# Fitting an antibody to a mixed surface on hemerythrin

How does an antibody grip a surface that mixes oily patches with charged side chains? This site on hemerythrin, made of helices and loops, poses that problem. Burying nonpolar groups is generally favorable, but burying a charge costs it its water, so the binder must match both shape and chemistry.

Target sequence: MTEGHTVGTMPESNDVVLLLRKQHGQIRDLLDQVADGPADRRRESFERLTHLLVVHETAEQEIDHTYLRRSGGDGERVAARRTAEEDDATRALDALVAMDPDDAGFAERFRALRRDLLDHAAAEEDEEFPLLHDMAGPAALQAMAKATRAAEMLAPTRPHPGLDSVPKKAAAGPLAGLADRTRDAVRAVREHLP

Starting antibody variable domains: VH: EVQLVESGGGLVQPGGSLRLSCAASGFDIEDSDIHWVRQAPGKGLEWVGLILVEVDFTIYDPKFQDRATISADNSKNTAYLQMNSLRAEDTAVYYCARLGDDGPDYWGQGTLVTVSS VL: DIQMTQSPSSLSASVGDRVTITCRASRDLFYLLNWYQQKPGKAPKVLIYYADNLEEGVPSRFSGSGSGTDYTLTISSLQPEDFATYYCLQMLKFPYTFGQGTKVEIK

Co-folded model of the target and the binder:
């Protein structure tokens, strides 16, 4: 990290792999909070998880997986498999958004999703991230981190409402809007990458 | 406490250029997305573009993209809108804003640009 | 670009009336829409964010509702200080786009 000594704020996530690992830690914590945390906080934890997961996976698909496909062979195979897993996870997430978190069916479906997401994150950390590091130089990793951070800044955030301003939303509506907005932001940022 | 103040408006001839300033106080612009919005006299609001100051990244409405440049100077806590090749239809009050999607908006008072021969 | 159509373009009403302003988008917005009030010579002021969340300090007579392509701002009991022009803004896709505005006049 020759650039780690540069001016400005501390570059906590100057490398996209470090940023993504940090996000995986946040996702793991939220998965545990939904599964094992207080029932009266479960809806809130699930909403936070959903938001972070959609933003995280959309940015990965548009930035990291695109870069990996440039290598052909192993890069393309790994990116395709991870994208398929993310699409499956999004469909399972959509089904859960439509359910009451206190239903017994929610707990069973969430446990399955949690298992799949933990396996997915481990596969990225064990296979995808080392491959990305082998493929990309420090400047490219820094550019990808910049793009991922910009996508996070542009993603819509959930308002911090009072008790009576937490409205019911259409089951697929919030996720589709968040994904579309994140994708739009990421594509705009990609146009300015070298 | 949070405040945005635009300046740099005035009379300019068609084909001319102008740089507008948006001075921020009560927050660091490096942590924000700063938007420019304009309003022609008697007309509605029109979004011009934004800058994500931390990453120095800009997005524009395509109709301004070839003549507008949004930038920022962190040392002055100030954002800028440079407009070139000005036309009569660019006559408007120009606002800078921090548009909240999870909290309050902050808008400047606006600065008037008049494009006239 | 997402087209935003407000209705009506202007209206006159009496103090105490219920006023409804609608905004129709050319595609689903997924609640990513704000409502603004602008008084003559002033900057816009946000009233409602994310379609139905009342901004702090805004009187409770203002409310937002809607989903998909159709959104509504309601003033339950119009007051003299509500004379203004009202705008919706979509924040789903760039470029952000405003509705054309609704001028509310007090009789």
């Amino acid at each position: 990290m020759t650039e780690g000594h540069t001016v400005g704020t501390m570059p906590e996530s100057n490398d996209v792999v470090l940023l993504l690992r940090k996000q995986h830690g946040q996702i793991r914590d939220l998965l545990d909070q939904v599964a094992d945390g207080p029932a009266d906080r479960r809806r809130e934890s699930f909403e936070r998880l959903t938001h972070l997961l959609v933003v995280h996976e959309t940015a990965e698909q548009e930035i990291d997986h695109t870069y990996l496909r440039r290598s052909g062979g192993d890069g393309e195979r790994v990116a395709a498999r991870r994208t398929a897993e993310e699409d499956d996870a999004t469909r399972a997430l959509d089904a859960l958004v439509a359910m009451d978190p206190d239903d017994a069916g929610f707990a069973e479906r969430f446990r399955a999703l949690r298992r799949d997401l933990l396996d997915h994150a481990a596969a990225e950390e064990d296979e995808e991230f080392p491959l990305l590091h082998d493929m990309a130089g420090p400047a490219a990793l820094q550019a990808m981190a910049k793009a991922t951070r910009a996508a996070e800044m542009l993603a819509p955030t959930r308002p911090h409402p009072g008790l009576d301003s937490v409205p019911k939303k259409a089951a697929a509506g919030p996720l589709a809007g968040l994904a579309d907005r994140t994708r739009d932001a990421v594509r705009a940022v990609r146009e300015h990458l070298p | 406490e949070v405040q945005l103040v635009e300046s740099g408006g005035g009379l300019v001839q068609p084909g001319g250029s102008l740089r507008l300033s948006c001075a921020a106080s009560g927050f660091d612009i490096e942590d924000s997305d700063i938007h420019w919005v304009r309003q022609a006299p008697g007309k509605g609001l029109e979004w011009v573009g934004l800058i994500l100051v931390e990453v120095d990244f800009t997005i524009y409405d395509p109709k301004f993209q070839d003549r507008a440049t949004i930038s920022a100077d962190n040392s002055k806590n100030t954002a800028y809108l440079q407009m070139n090749s000005l036309r009569a239809e660019d006559t408007a009050v120009y606002y800078c804003a921090r548009l909240g999607d999870d909290g309050p908006d902050y808008w400047g008072q606006g600065t008037l640009v008049t494009v006239s021969s | 670009d997402i087209q935003m159509t407000q209705s009506p373009s202007s209206l006159s009403a009496s103090v105490g009336d219920r006023v409804t302003i609608t905004c129709r988008a050319s595609r689903d917005l997924f609640y990513l829409l704000n409502w603004y009030q602008q008084k003559p010579g002033k900057a816009p002021k946000v009233l409602i964010y994310y379609a139905d969340n009342l901004e702090e300090g805004v009187p409770s007579r203002f409310s937002g509702s809607g989903s998909g392509t159709d959104y509504t701002l309601t003033i339950s009991s119009l007051q003299p200080e509500d004379f203004a022009t009202y705008y919706c803004l979509q924040m789903l896709k760039f470029p952000y786009t405003f509705g054309q505005g609704t001028k509310v006049e007090i009789k």

Every structure and binding effect here is predicted by computation rather than measured at the bench. Residues are numbered sequentially along each chain, not by an antibody convention. Each design is built on the running best and compared with it, beginning with the starting antibody.

## 1. Heavy-chain Phe57Val, light-chain Leu32Ala

Problem: What do smaller side chains do in the binding loops CDR-H2 and CDR-L1?

Solution: Predicted binding is greatly improved, and this becomes the running best. The start has no reliable pose, whereas heavy-chain Val57 now rests against target Lys146 and Val189. Light-chain Ala32 makes no lasting contact. Less bulk may let the antibody settle, but neither substitution can be credited alone.

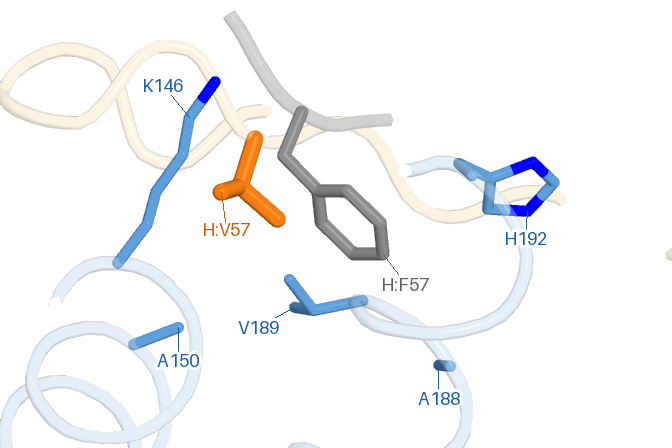
Heavy-chain Phe57Val, old side chain gray and new orange, with target residues including Lys146 and Val189 in blue. Each close-up shows one of several predicted models, with close polar atoms joined by dashes; the discussion ignores those that don't recur across predictions.

## 2. Light-chain Ala32Met

Problem: How does a longer side chain fare at that CDR-L1 position?

Solution: It is predicted to be beneficial and is carried forward. Where alanine had no stable contact, methionine reaches target Pro156, Gly177 and Leu178, probably because its flexible, nonpolar chain fits this patch. Light-chain Lys93 also gains a salt bridge to target Asp184, and light-chain Tyr96 a hydrogen bond to target Arg181.

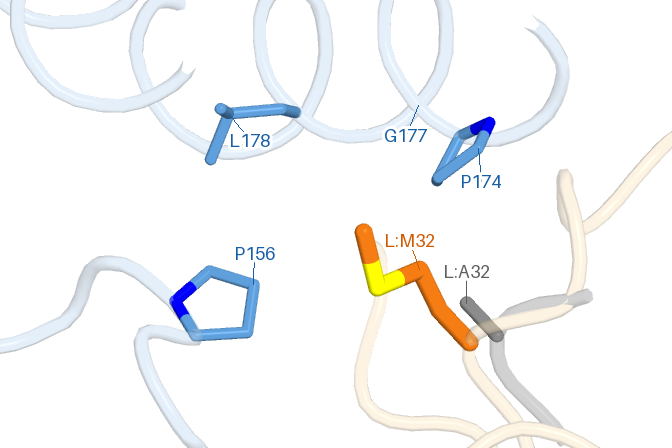
Light-chain Ala32Met with target Pro156, Gly177 and Leu178.

## 3. Heavy-chain Leu50Ala, light-chain Tyr49Leu

Problem: What follows from trimming a CDR-H2 residue and a framework residue?

Solution: Predicted binding is sharply reduced, so design 2 stands. Heavy-chain Leu50 grazed target Leu154 and light-chain Tyr49 lay against target Arg158; neither replacement holds a contact. The pose shifts and the salt bridge to target Asp184 breaks. One or both original residues may brace the interface.

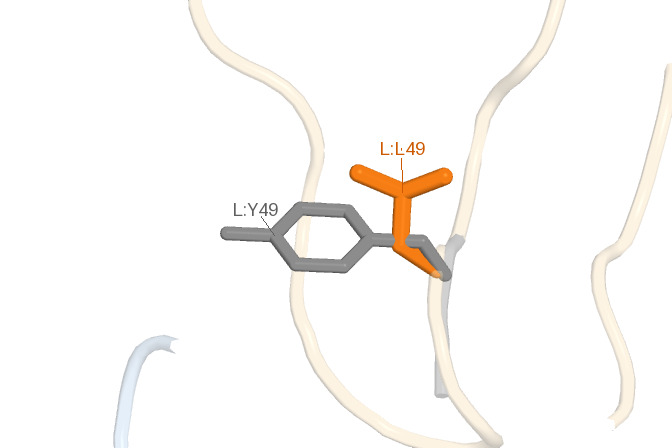
Light-chain Tyr49Leu, with the old binder laid onto the new pose and no target residue near enough to draw.

## 4. Light-chain Tyr49Trp

Problem: What about a larger ring at this framework position?

Solution: Predicted binding is about unchanged, and tyrosine stays. Tryptophan meets target His160 instead of Arg158, apparently an even trade along the same loop.

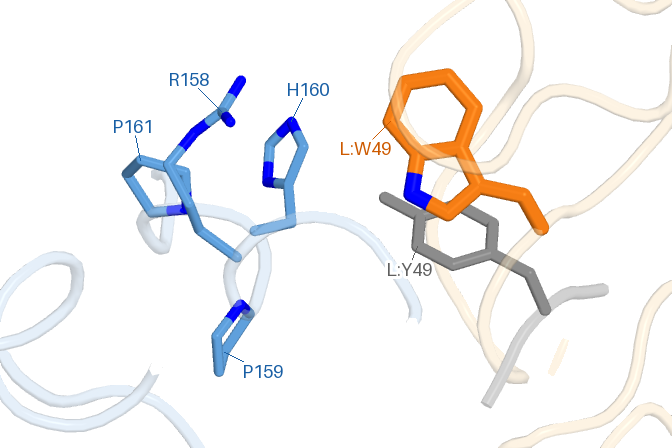
Light-chain Tyr49Trp with target Arg158 and His160.

## 5. Heavy-chain Val55Pro and Asp102Arg

Problem: How do a proline in CDR-H2 and a charge reversal in CDR-H3 combine?

Solution: The design is inferior by the score and is dropped. Pro55 adds target Lys146 and Ala150 to valine's contact with Arg149, and Arg102 leans on target Thr157, which aspartate only brushed. However, other binder residues lose contacts with target Met153, Leu154 and Arg181. Proline may constrain its loop, or arginine may be repelled by target Arg158; the pair cannot tell us which.

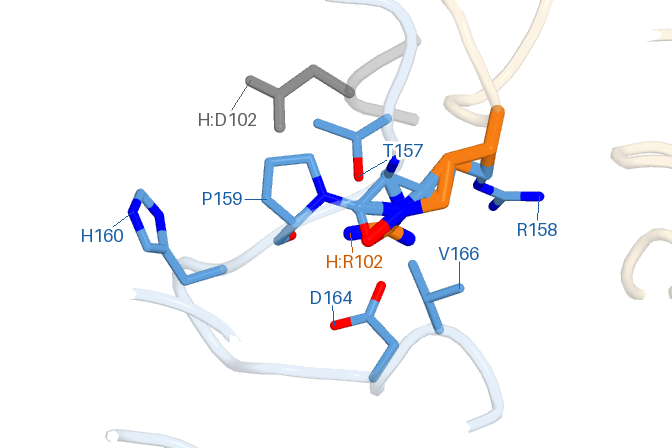
Heavy-chain Asp102Arg near target Thr157 and Arg158, with the old binder laid onto the new pose.

## 6. Heavy-chain Val55Ile

Problem: What does one extra carbon do at this CDR-H2 position?

Solution: Predicted binding is improved, giving a new running best. Valine touched only target Arg149. Isoleucine also covers Lys146, Ala150 and Met153, and its backbone hydrogen-bonds to Lys146. It probably suits this helix because lysine and arginine have nonpolar stems that extend the oily surface.

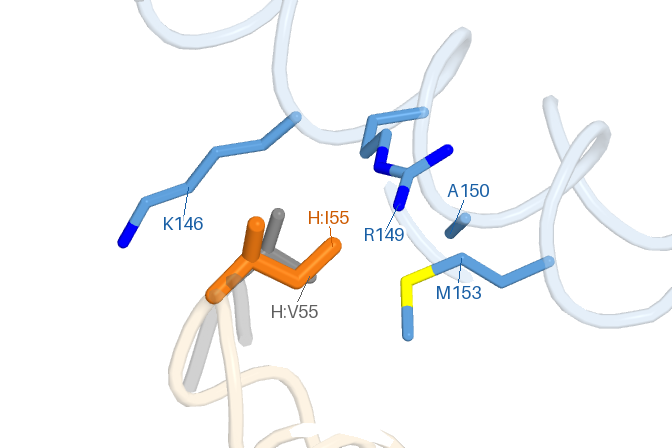
Heavy-chain Val55Ile with target Lys146, Arg149, Ala150 and Met153.

## 7. Light-chain Lys93Tyr and Phe94His

Problem: How does CDR-L3 respond to two polar rings?

Solution: The pair is predicted to be neutral and is not kept. Tyr93 replaces the salt bridge to target Asp184 with a hydrogen bond to Asp180. His94 adds a hydrogen bond to Asp184 and touches Ala188, but gives up phenylalanine's packing with Leu154, Arg181 and Ala185. Gains and losses seem to cancel.

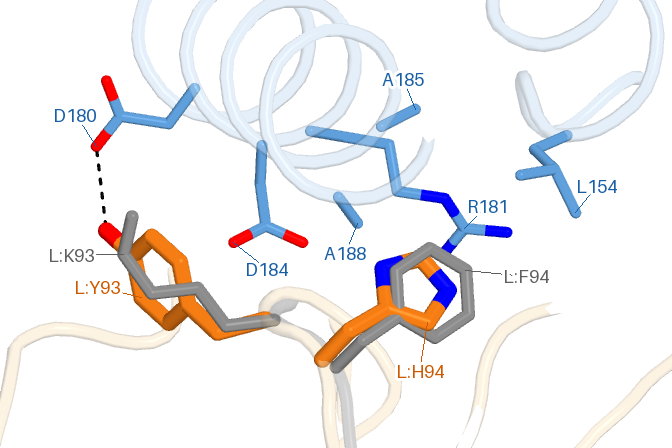
Light-chain Lys93Tyr and Phe94His with target Leu154, Asp180 and Asp184.

## 8. Heavy-chain Asp102Asn, light-chain Tyr31Met

Problem: What happens when CDR-H3 loses a charge and CDR-L1 a ring?

Solution: Predicted binding hardly moves, so design 6 remains. Heavy-chain Asn102 turns a glancing contact with target Thr157 into a hydrogen bond. Light-chain Met31 loses tyrosine's contacts with target Lys169 and Pro174, perhaps offsetting that gain.

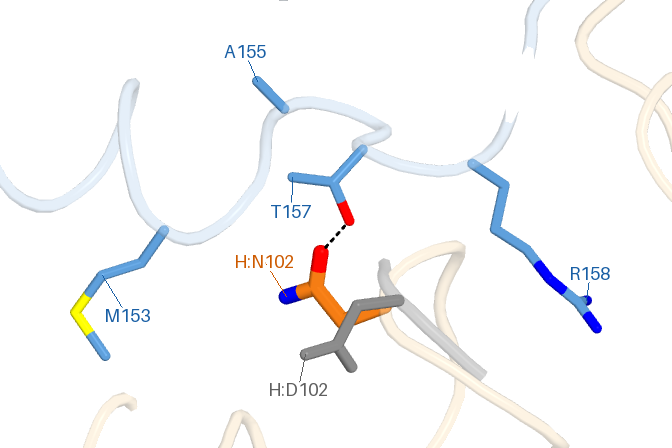
Heavy-chain Asp102Asn with target Thr157 and Arg158.

## 9. Light-chain Phe30Tyr, Tyr50Asp and Glu55Arg

Problem: What do a hydroxyl in CDR-L1 and altered charges in CDR-L2 do?

Solution: Together they are predicted to be neutral and are set aside. Tyr30 keeps target Ala176 and Gly177 but not Gly173. Asp50 loses the ring's contacts with target Pro156 and Arg158, and Arg55 loses the salt bridge to Arg158. The contacts do not explain why this costs so little.

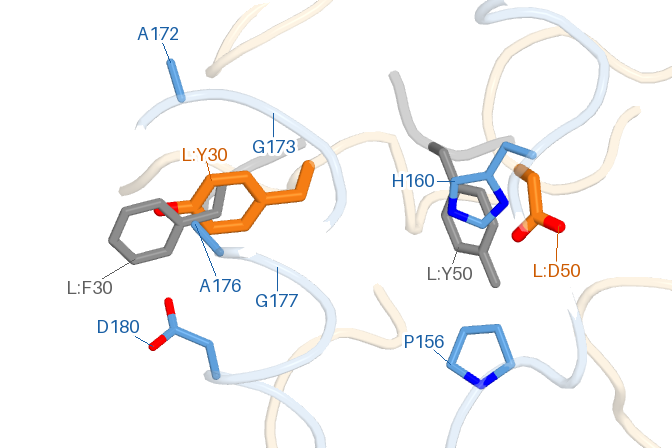
Light-chain Phe30Tyr and Tyr50Asp with target Pro156, Ala176 and Gly177.

## 10. Light-chain Leu92Asn

Problem: How does an amide compare with leucine in CDR-L3?

Solution: Predicted binding is essentially unchanged, and leucine stays. It sat against target Gly177 and Arg181, which asparagine only skims. A new salt bridge from light-chain Lys93 to target Asp180 may compensate.

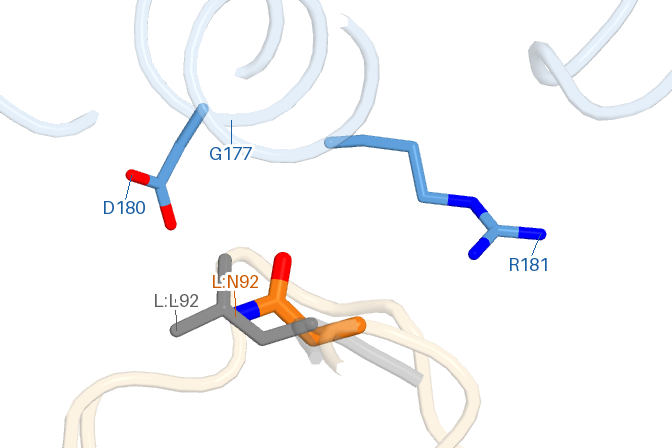
Light-chain Leu92Asn with target Gly177, Asp180 and Arg181.

## 11. Heavy-chain Glu30Gln

Problem: What is the effect of removing a CDR-H1 charge?

Solution: It is predicted to be neutral and is not adopted. Neither side chain engages the target consistently, which probably explains the indifference.

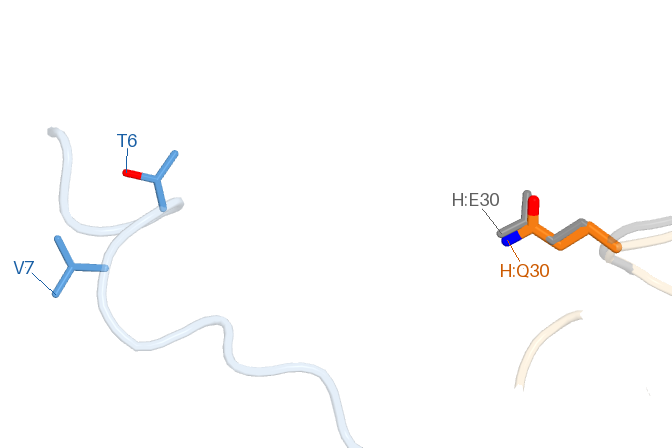
Heavy-chain Glu30Gln with target Thr6 and Val7.

## 12. Heavy-chain Asp33Ser, light-chain Phe30Tyr and Met91Phe

Problem: How does a smaller CDR-H1 residue combine with aromatic substitutions in CDR-L1 and CDR-L3?

Solution: The design is superior by the score and becomes the running best. Heavy-chain Ser33 gives up aspartate's contact with target Leu154. Light-chain Tyr30 covers target Gly173, Ala176 and Gly177, as phenylalanine did. Light-chain Phe91 trades a backbone hydrogen bond to target Arg181 for packing against Pro156. Removing a charge beside leucine and placing a ring against proline could both help, but neither is tested alone.

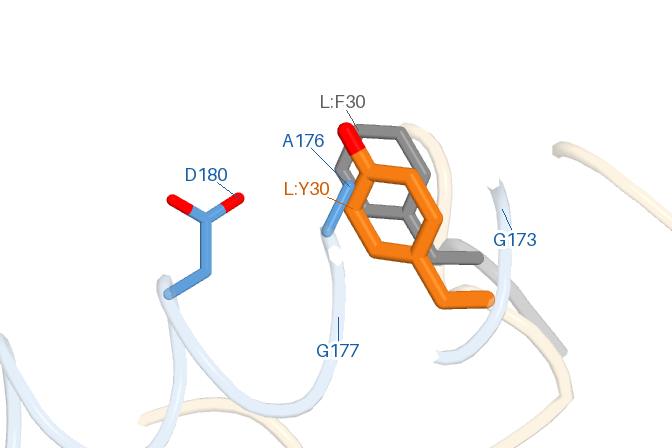
Light-chain Phe30Tyr with target Gly173, Ala176 and Gly177.

## 13. Light-chain Tyr30Gln, Leu92Gln and Tyr96Pro

Problem: What if CDR-L1 and CDR-L3 exchange bulky residues for amides and a proline?

Solution: Predicted binding is about the same, leaving design 12 in place. Gln30 loses target Gly173 and Ala176 but hydrogen-bonds to Asp180. Gln92 loosens the contact with target Arg181, and Pro96 loses it, hydrogen bond included. New contacts elsewhere, with target Leu154, Thr157 and Arg158, may make up the difference.

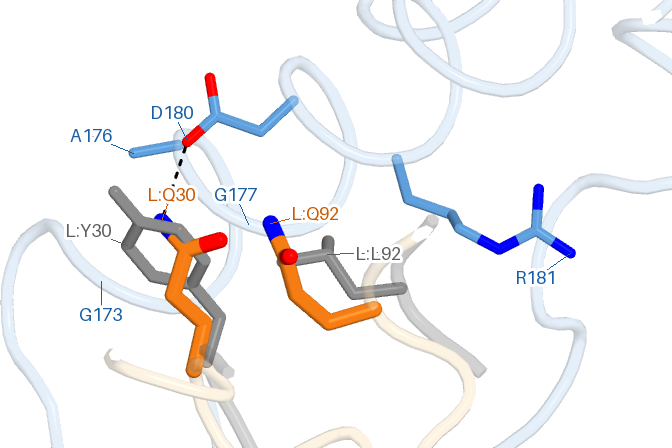
Light-chain Tyr30Gln and Leu92Gln with target Gly177, Asp180 and Arg181.

## 14. Heavy-chain Asp102Leu, light-chain Tyr96Gln

Problem: How do leucine in CDR-H3 and glutamine in CDR-L3 fare?

Solution: They are predicted to be neutral and are not kept. Heavy-chain Leu102 loses the hydrogen bond that aspartate now makes to target Thr157, but adds contact with Pro159. Light-chain Gln96 only brushes target Arg181. Neither hydrogen bond appears essential.

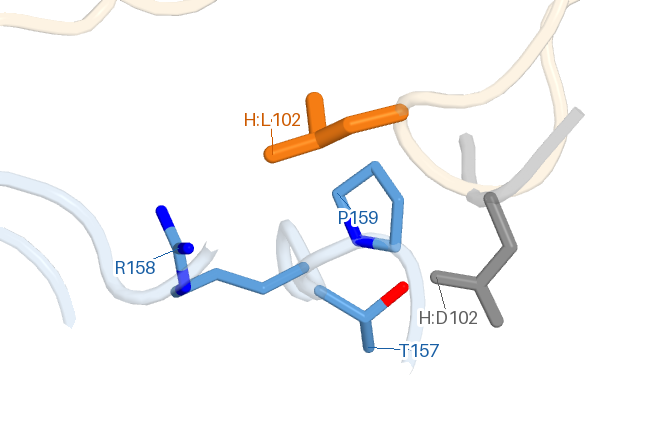
Heavy-chain Asp102Leu with target Thr157 and Pro159.

## 15. Light-chain Tyr31Val

Problem: What does a short, branched side chain do here in CDR-L1?

Solution: Predicted binding is little changed, and tyrosine stays. Valine loses the ring's contacts with target Lys168 and Pro174, suggesting that they contribute little.

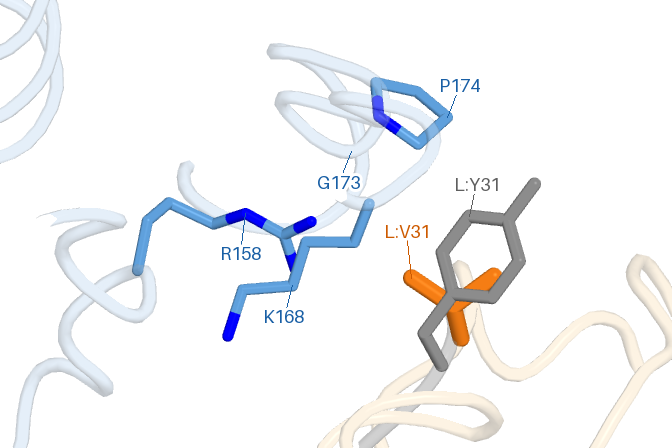
Light-chain Tyr31Val with target Lys168 and Pro174.

## 16. Heavy-chain Asp31Arg

Problem: What does reversing a CDR-H1 charge do?

Solution: The substitution is predicted to be neutral and is left behind. Aspartate had no persistent contact and arginine merely grazes target Met153, so either charge probably faces mostly water.

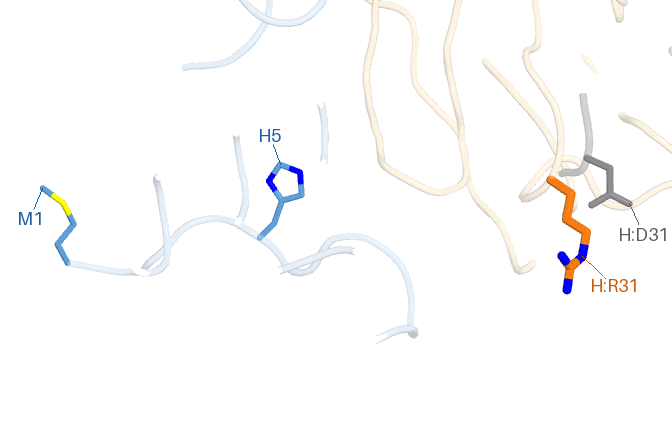
Heavy-chain Asp31Arg with target Met1 and His5.

## 17. Light-chain Tyr31Trp and Tyr96Gln

Problem: How does a larger CDR-L1 ring pair with glutamine in CDR-L3?

Solution: Predicted binding is roughly unchanged, so design 12 holds. Trp31 keeps target Lys168 and Pro174 and adds Gly173, while Gln96 again loses the hydrogen bond to target Arg181. Both positions seem tolerant.

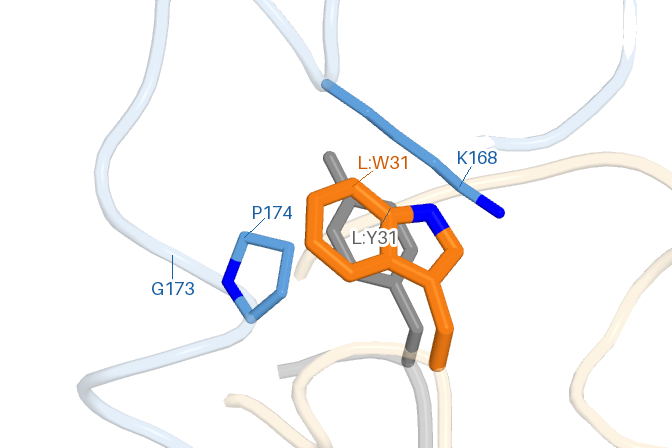
Light-chain Tyr31Trp with target Lys168, Gly173 and Pro174.

## What this target wants

Design 12 is the overall best, with a confidently modelled interface and far better predicted binding than the start. It carries heavy-chain Asp33Ser, Val55Ile and Phe57Val, and light-chain Phe30Tyr, Leu32Met and Met91Phe.

Final sequence: VH: EVQLVESGGGLVQPGGSLRLSCAASGFDIEDSSIHWVRQAPGKGLEWVGLILVEIDVTIYDPKFQDRATISADNSKNTAYLQMNSLRAEDTAVYYCARLGDDGPDYWGQGTLVTVSS VL: DIQMTQSPSSLSASVGDRVTITCRASRDLYYMLNWYQQKPGKAPKVLIYYADNLEEGVPSRFSGSGSGTDYTLTISSLQPEDFATYYCLQFLKFPYTFGQGTKVEIK

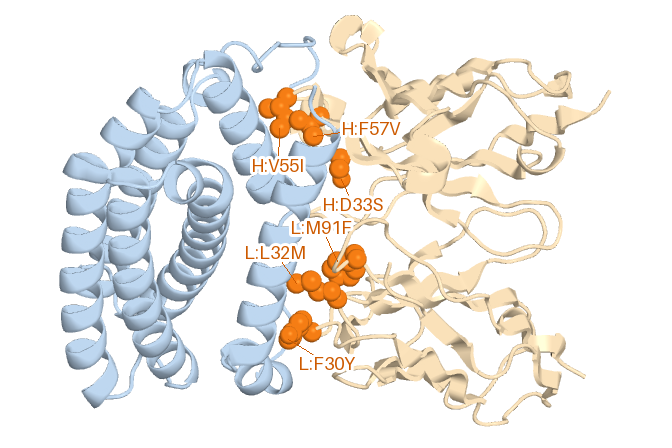
The final complex, target pale blue and binder pale orange, with side chains that differ from the start as orange spheres.

The predictions favor well-fitted nonpolar side chains. The clearest cases are heavy-chain Ile55, on the target helix from Lys146 to Met153, and light-chain Met32, beside target Pro156 and Gly177. Each helps as a single substitution. Compact heavy-chain Val57 against target Val189 and aromatic light-chain Phe91 against target Pro156 fit the pattern, though each arrives with other substitutions.

Salt bridges complete the modelled interface: heavy-chain Glu54 with target Arg149, light-chain Arg27 with target Asp180, and light-chain Asp52 with target Lys168. None of these binder residues is substituted, so their worth is uncertain. Heavy-chain positions 30 and 31 and light-chain positions 31, 92 and 96 accept varied chemistry.

The predictions disfavor shrinking heavy-chain Leu50 and light-chain Tyr49 together, and pairing heavy-chain Pro55 with Arg102. Extra hydrogen bonds bring no clear predicted gain where packing is given up in exchange.